Scientist: The target is an N-acetyltransferase from Actinomycetes, possibly just one domain of it.

Target sequence: MAQYTDKNGTAVTVDHDDALTAFVVRDEHGEYAGKSEFRDRDDARIFFHTEVDDRFGGRGLGTALVRGAVEATRAEGITVVPICPMVKAFLEKNDDEFTGAWRRPSPDDLAWIRGGGGN

Starting minibinder: DPVEEFEELSDDLMDAYYAGDREAFERFADEGRRFIRENRDADREIAEEMEELIDIIYYLFDRLN

Backbone model:
Amino acid sequence: MAQYTDKNGTAVTVDHDDALTAFVVRDEHGEYAGKSEFRDRDDARIFFHTEVDDRFGGRGLGTALVRGAVEATRAEGITVVPICPMVKAFLEKNDDEFTGAWRRPSPDDLAWIRGGGGN
Amino acid sequence: DPVEEFEELSDDLMDAYYAGDREAFERFADEGRRFIRENRDADREIAEEMEELIDIIYYLFDRLN
Repeated sequence: MAQYTDKNGTAVTVDHDDALTAFVVRDEHGEYAGKSEFRDRDDARIFFHTEVDDRFGGRGLGTALVRGAVEATRAEGITVVPICPMVKAFLEKNDDEFTGAWRRPSPDDLAWIRGGGGN
Repeated sequence: DPVEEFEELSDDLMDAYYAGDREAFERFADEGRRFIRENRDADREIAEEMEELIDIIYYLFDRLN
């Protein structure tokens, strides 16, 4: 369990949820606020869907979620591969911090995710 | 070089998707369809890969809506 902050400084958590194959952000009360779904392939974690519940819009929880997901993935030694635009934008904005930790998806990665990503 | 052209188009298509720019995507998809026509006789596999790539990125756009 990792603690992050929303854009107002309020504590939120980002956790790896094995059942959802996703990282989940929860608010200060532990309520589900959003997820970033992935599938692992070789040494890569491919993020293909990121959402934040409309009830939590405008708080910066998407940024917190993505940072938590990327930091946890890097800590595991797994390369981040962003199909999700939000994950891609975060990595580009913070590329100096995450140099060498991510790469663009290949056409083969895209086809694999469309085909179910190992499911 | 068809492989180099494929890679450049792939990047252009994905960049349009990341930007949420459907109009740019459609323009690059038109270029992709031209690539398909130009290569299908000489390299059916690379032409089929481009066709599939265009379809996948349409699928990705739908998930963002």

Colleague: All structures and binding changes here are computed predictions, not measurements.

Scientist: Take Y to W at binder position 59, in helix 3, where the tyrosine rests against the target's R114. True or false: compared with the starting design, this changes predicted binding very little.

Colleague: False; predicted binding improves greatly. W59 keeps R114 and also reaches the target's I113, probably because the larger ring covers more of that helix. This becomes the best design so far.

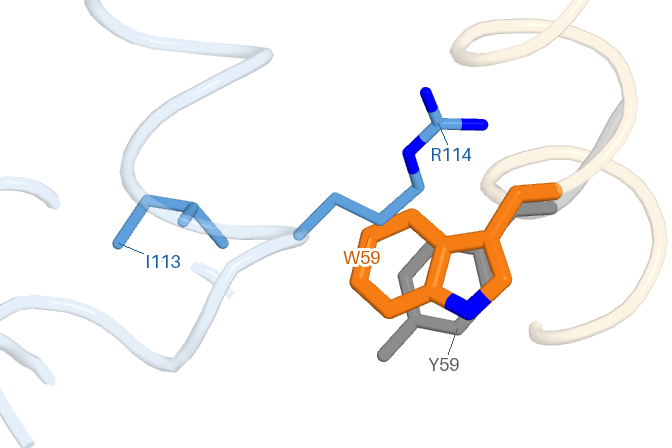
Y to W at binder position 59 near I113 and R114, with the old side chain gray, the new one orange and target residues blue. Here and below, any dashes link polar atoms that lie close in one sampled model; the discussion ignores those that don't recur across predictions.

Scientist: In the binder's helix 1, F6 lies against the target's P107. Does F to M at position 6 lose or gain affinity relative to the best design so far?

Colleague: It loses affinity in the prediction, so F6 stays. Methionine makes no lasting contact with the target. A flat aromatic ring probably sits on proline better than a flexible chain does.

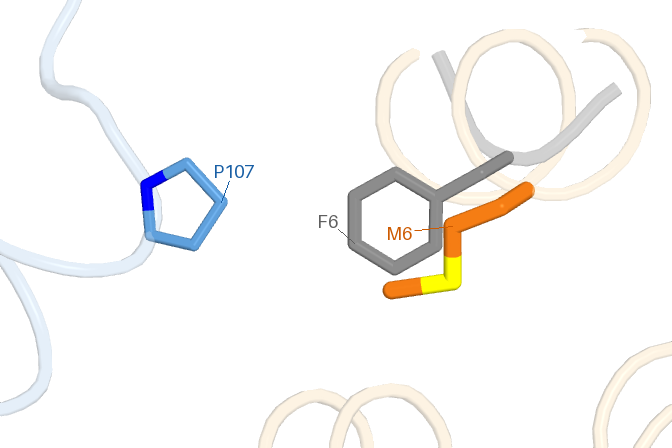
F to M at binder position 6, with the target's P107.

Scientist: L64, in the binder's helix 3, touches the target's P85. Is L to F at position 64 expected to keep, gain or lose binding?

Colleague: It is likely to gain binding, and the change is carried forward alongside W59. F64 leaves P85 for the target's F48 and H49, where contact between rings may explain the gain. The binder's D11 also settles against the target's R104, while its Y17 loses a hydrogen bond to the backbone of the target's I83.

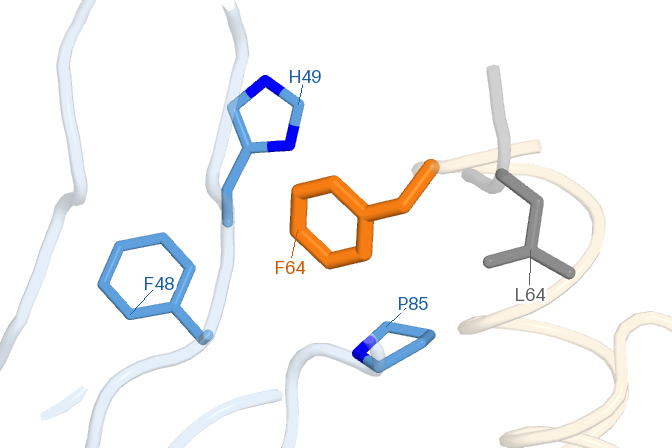
L to F at binder position 64, with the target's F48, H49 and P85.

Scientist: Consider F to H at position 6, S to V at 10, D to L at 11 and Y to F at 18. F6 sits on the target's P107, which S10 only grazes. D11 has a salt bridge and backbone hydrogen bond with R104. Y18 hydrogen-bonds to the backbone of P82 and lies against I83, P85 and K88. Is the set expected to enhance or reduce affinity?

Colleague: It is expected to reduce it sharply, and is dropped. V10 meets P107 and F18 adds the target's P105, but H6 disengages, L11 hardly reaches R104, and F18 has no hydroxyl for P82. The added nonpolar contact apparently cannot offset these losses, though no single change can be blamed.

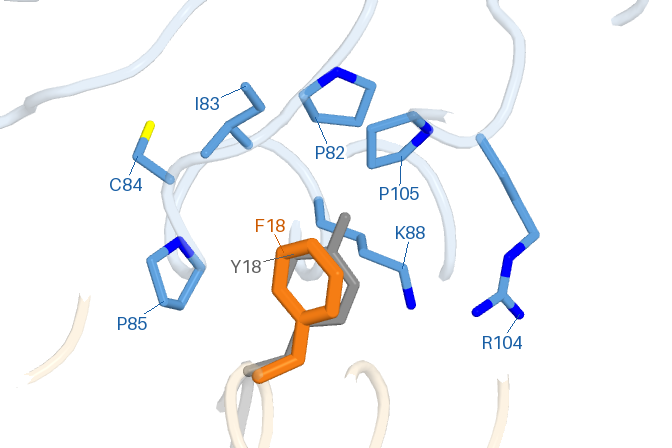
Y to F at binder position 18, with target residues including P82, I83, P85, K88 and P105.

Scientist: D15, in the binder's helix 1, forms a salt bridge with the target's R104. Following D to G at position 15, how does the binder compare with the best design so far?

Colleague: It is predicted to bind worse, so D15 stays. Glycine loses the bridge, and the binder's D11 loses its backbone hydrogen bond and packing with R104. The aspartate may help hold that arginine in place.

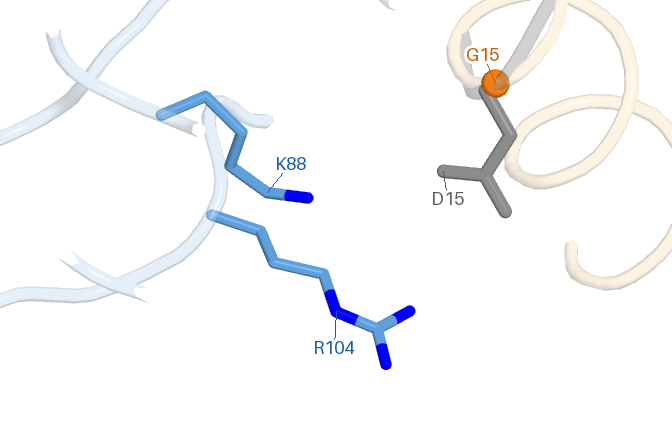
D to G at binder position 15, with the target's K88 and R104.

Scientist: The binder's I56, in helix 3, contacts the target's L110, A111 and R114. True or false: I to T at position 56 changes predicted binding very little.

Colleague: True, and the best design so far keeps I56. Threonine still meets L110 and R114, although A111 is lost, as is the packing of the binder's D11 on R104. Its similar branched shape seems to be enough here.

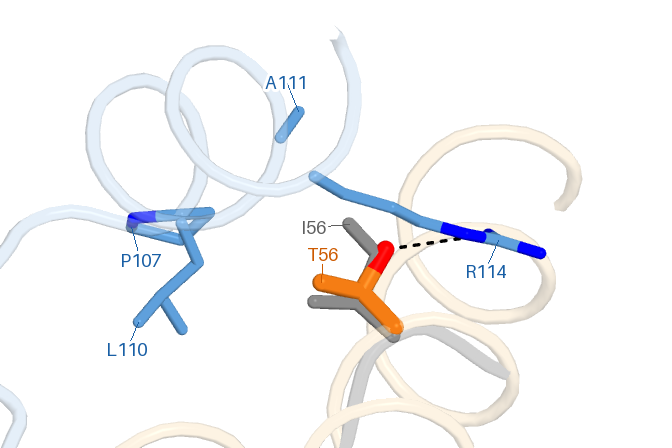
I to T at binder position 56, with the target's P107, L110, A111 and R114.

Scientist: M14, in the binder's helix 1, rests on the target's L110. Does M to I at position 14 lose or gain affinity?

Colleague: It loses a great deal of predicted affinity and is set aside. I14 still touches L110, and the binder's Y18 gains the target's P105, but D11 no longer packs against the target's R104, nor F64 against F48. Branching may shift the helix in this particular setting, but the contacts don't explain so large a drop.

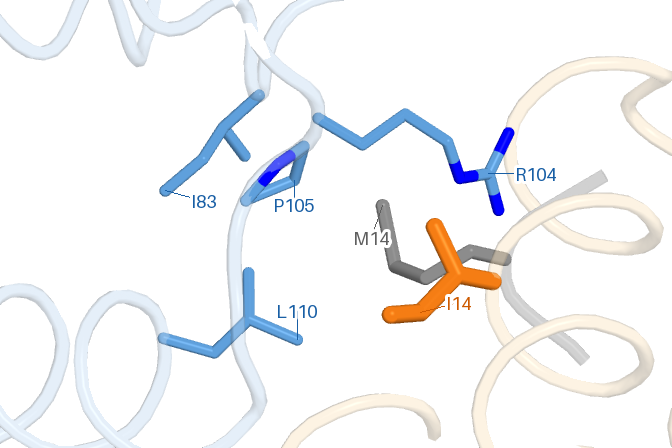
M to I at binder position 14, with the target's I83, R104, P105 and L110.

Scientist: Take F to W at position 6, D to E at 15, L to I at 53 and I to M at 56. F6 and L53 both touch the target's P107, D15 pairs with R104, and I56 meets L110, A111 and R114. Should this variant keep, gain or lose binding?

Colleague: It is likely to lose much of its binding, and is not kept. W6 holds P107, I53 leaves it and just brushes L110, and M56 trades R114 for P107. E15 bridges to both K88 and R104 but comes near the target's negatively charged E92, while the binder's D11 loosens its hold on R104. Repulsion and rearranged packing could both contribute.

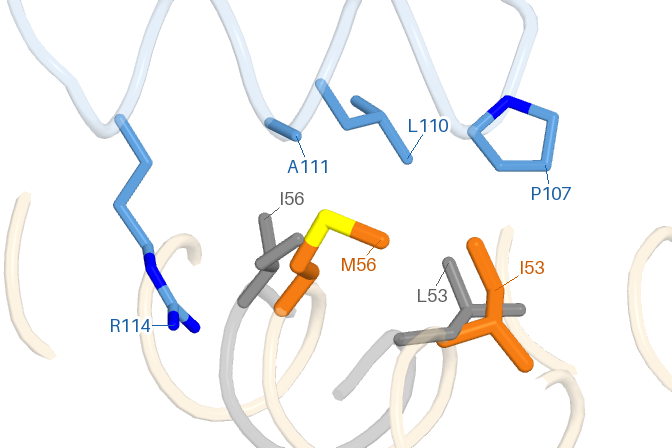
I to M at binder position 56 and L to I at 53, with the target's P107, L110, A111 and R114.

Scientist: What about D to A at position 11, Y to M at 18, E to I at 52 and F to M at 64? On the target, D11 holds R104, Y18 engages P82, I83, P85 and K88, E52 skims A111, and F64 meets F48 and H49. Is this expected to enhance or reduce affinity?

Colleague: It is expected to reduce it, so it is dropped. The binder adopts a different pose, with M18 at the target's E51 and I52 against I83 and P105 through P107. A11 and M64 have no stable partners. Removing several anchors together probably lets the binder move.

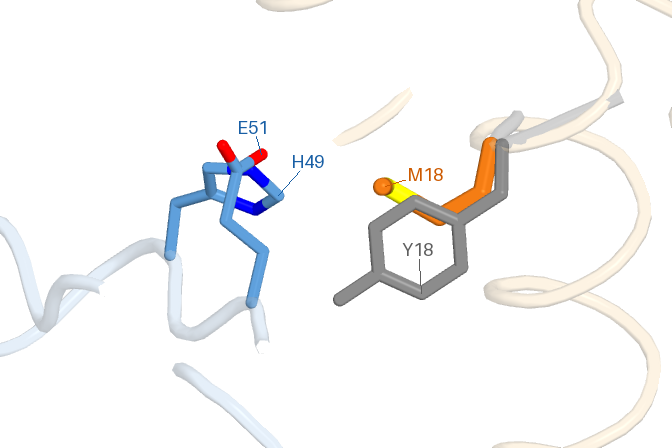
Y to M at binder position 18 near the target's H49 and E51, with the old binder superimposed on the new pose.

Scientist: Following F to Y at position 6, where the binder's ring lies on the target's P107, how does binding compare?

Colleague: It is predicted to be worse, and F6 stays. Tyrosine scarcely reaches P107, and the binder's D11 stops packing on the target's R104. Aromatic character alone seems insufficient; the hydroxyl may displace the ring.

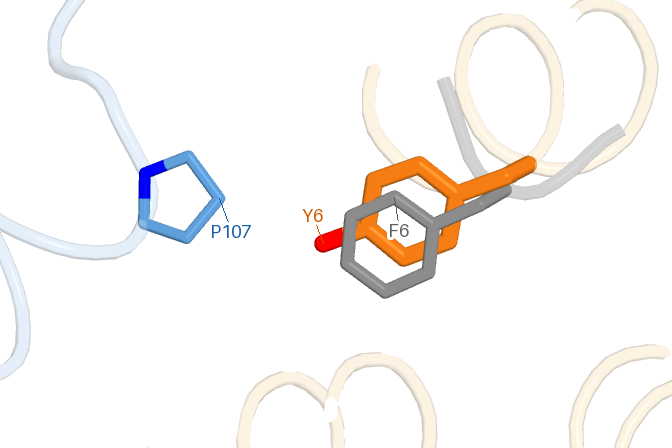
F to Y at binder position 6, with the target's P107.

Scientist: Take S to G at position 10, D to L at 15, Y to H at 18 and F to M at 64. S10 grazes the target's P107, D15 pairs with R104, Y18 binds around P82 and K88, and F64 meets F48 and H49. True or false: predicted binding changes very little.

Colleague: False; it deteriorates badly in the prediction, and the variant is discarded. No reliable pose emerges, so the new contacts are unknown. Losing a salt bridge and aromatic packing, while adding a glycine that may loosen the helix, is a plausible cause.

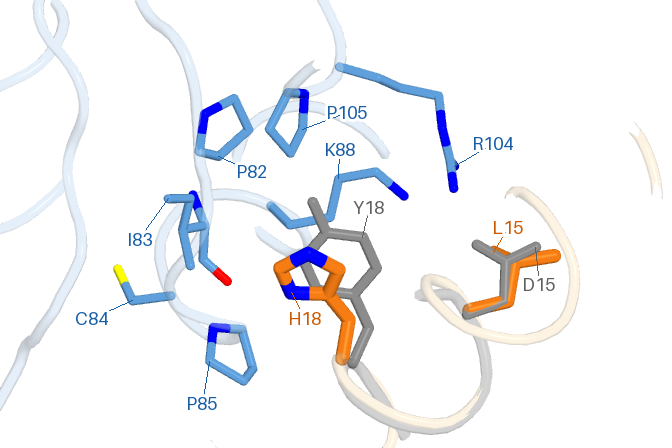
Y to H at binder position 18 and D to L at 15, superimposed on the earlier design's pose, near the target's P82, P85, K88 and R104.

Scientist: Consider F to D at position 6, D to K at 11, M to W at 14 and Y to W at 17. The old residues touch the target's P107, R104, L110 and P85, respectively. Does this variant lose or gain affinity?

Colleague: It is predicted to lose heavily and is not kept. W14 covers P105 and L110, and W17 keeps P85 while hydrogen-bonding to the backbone of I83. But D6 and K11 lose contact, and the binder's D15 no longer bridges to R104. Lysine beside that arginine is probably repulsive, though its share is unknown.

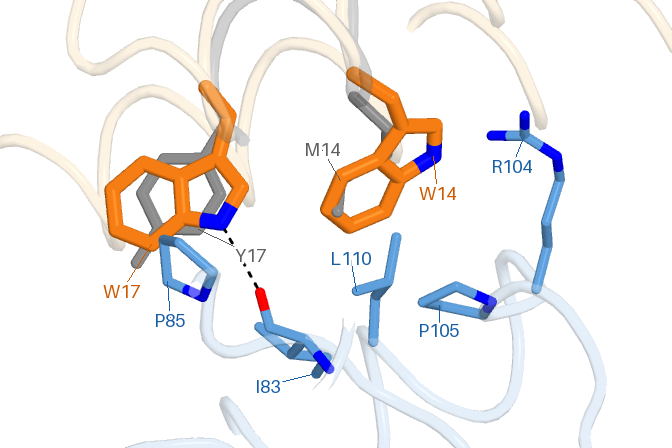
M to W at binder position 14 and Y to W at 17, with target residues including I83, P85, P105 and L110.

Scientist: Is D to A at position 15, the binder residue that bridges to the target's R104, expected to keep, gain or lose binding?

Colleague: It is likely to lose a lot, so D15 stays. The bridge goes and D11's hold on R104 weakens again, although the binder's Y17 regains its hydrogen bond to the target's I83. Alanine suits helices, so the missing charge is the likelier cause for both this and glycine. The contacts don't show why alanine fares worse.

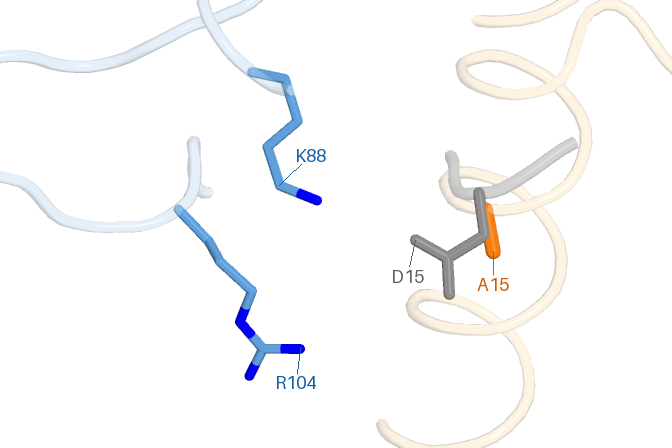
D to A at binder position 15, with the target's K88 and R104.

Scientist: L60, in the binder's helix 3, sits against the target's I83. Is L to F at position 60 expected to enhance or reduce affinity?

Colleague: It is expected to do neither, and L60 stays. F60 adds the target's L110 and I113, and the binder's I57 reaches L110, but W59 loses I113. The extra bulk seems mostly to redistribute the packing.

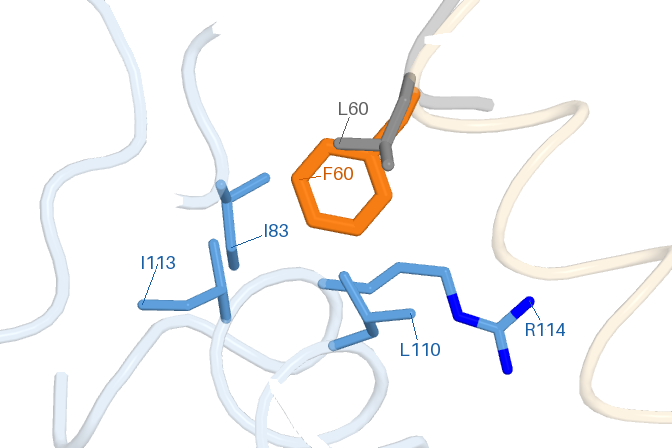
L to F at binder position 60, with the target's I83, L110, I113 and R114.

Scientist: Take S to D at position 10, Y to F at 17, Y to L at 18 and D to N at 55. S10 and D55 only brush the target's P107 and R114, respectively. Y17 rests on P85, and Y18 hydrogen-bonds to P82 amid I83, P85 and K88. How does this variant compare?

Colleague: It is predicted to bind far worse and is dropped. Its position on the target is too uncertain to read contacts from. Leucine cannot make the side-chain hydrogen bond to P82, which may be part of the reason.

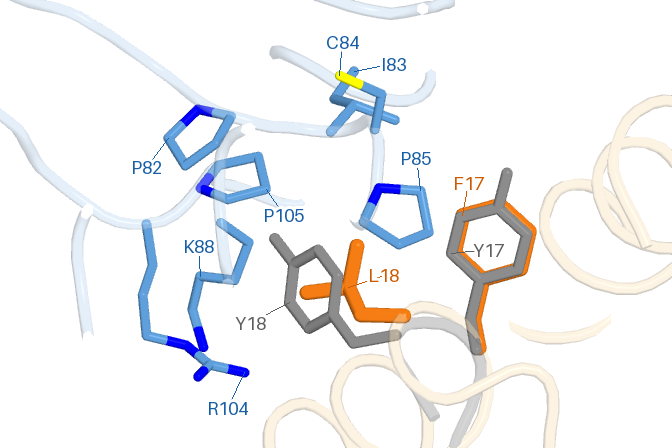
Y to L at binder position 18 and Y to F at 17, superimposed on the earlier design's pose, near the target's P82, I83, P85 and K88.

Scientist: Consider M to I at position 14, Y to Q at 18, I to T at 56 and N to M at 65. M14 touches the target's L110, Y18 engages P82, I83, P85 and K88, and I56 meets L110, A111 and R114. N65, just past helix 3, has no regular partner. True or false: predicted binding changes very little.

Colleague: False; predicted binding improves, and all these changes are kept. Q18 preserves the hydrogen bond to P82 and adds one to K88, which also gains a salt bridge from the binder's D15. M65 covers P85 as the binder's Y17 moves to I83. I14 and T56 stay on L110, joined by I57, while W59 loses I113.

The polar network and the new contact with P85 may explain the gain, but neither is tested alone. By itself, I14 was predicted to be very harmful and T56 neutral, so a change's effect can depend on its company.

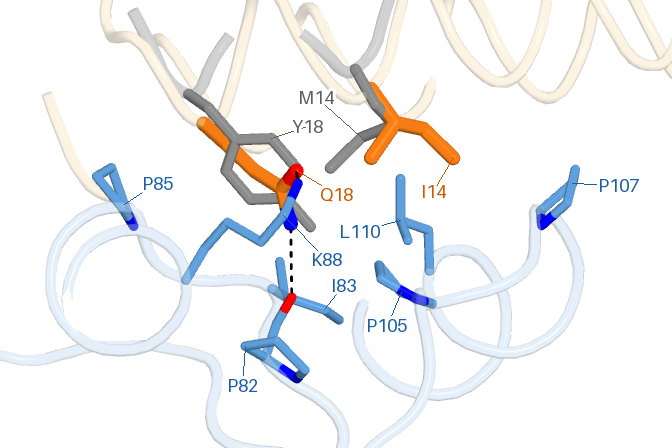
Y to Q at binder position 18 and M to I at 14, with target residues including P82, P85, K88 and L110.

Scientist: Which design is best overall?

Colleague: That variant, which differs from the start by I14, Q18, T56, W59, F64 and M65. It is predicted to bind far better than the starting design, with a confidently modelled interface.

Final minibinder: DPVEEFEELSDDLIDAYQAGDREAFERFADEGRRFIRENRDADREIAEEMEELIDTIYWLFDRFM

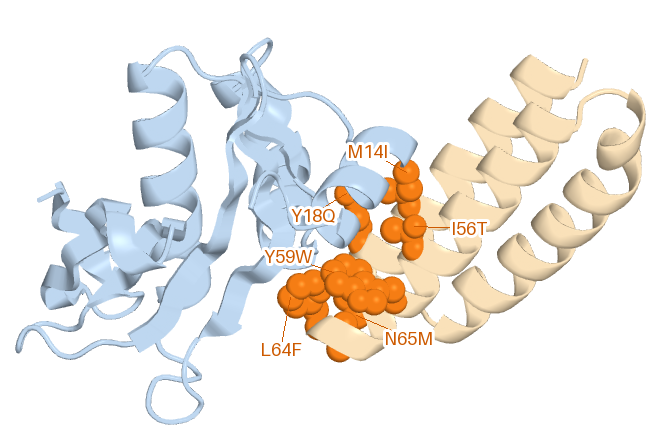
The final complex, with the target pale blue, the binder pale orange and side chains that differ from the start as orange spheres.

Scientist: What does this target want from a binder?

Colleague: In helix 1, the predictions favor phenylalanine at 6 against the target's P107, and aspartates at 11 and 15 facing its positive R104 and K88. Position 18 seems to want a side chain that hydrogen-bonds to the backbone of P82, as tyrosine and glutamine do.

In helix 3, they favor tryptophan at 59 against the target's R114 and phenylalanine at 64 against F48 and H49. Nonpolar side chains at 14, 57 and 60 cover L110 and I83, and methionine at 65 covers P85. There is some latitude at 56, for isoleucine or threonine, and at 60, for leucine or phenylalanine.

The predictions argue against removing the charge at 15, putting methionine or tyrosine at 6, introducing isoleucine at 14 on its own, or giving up several anchors at once.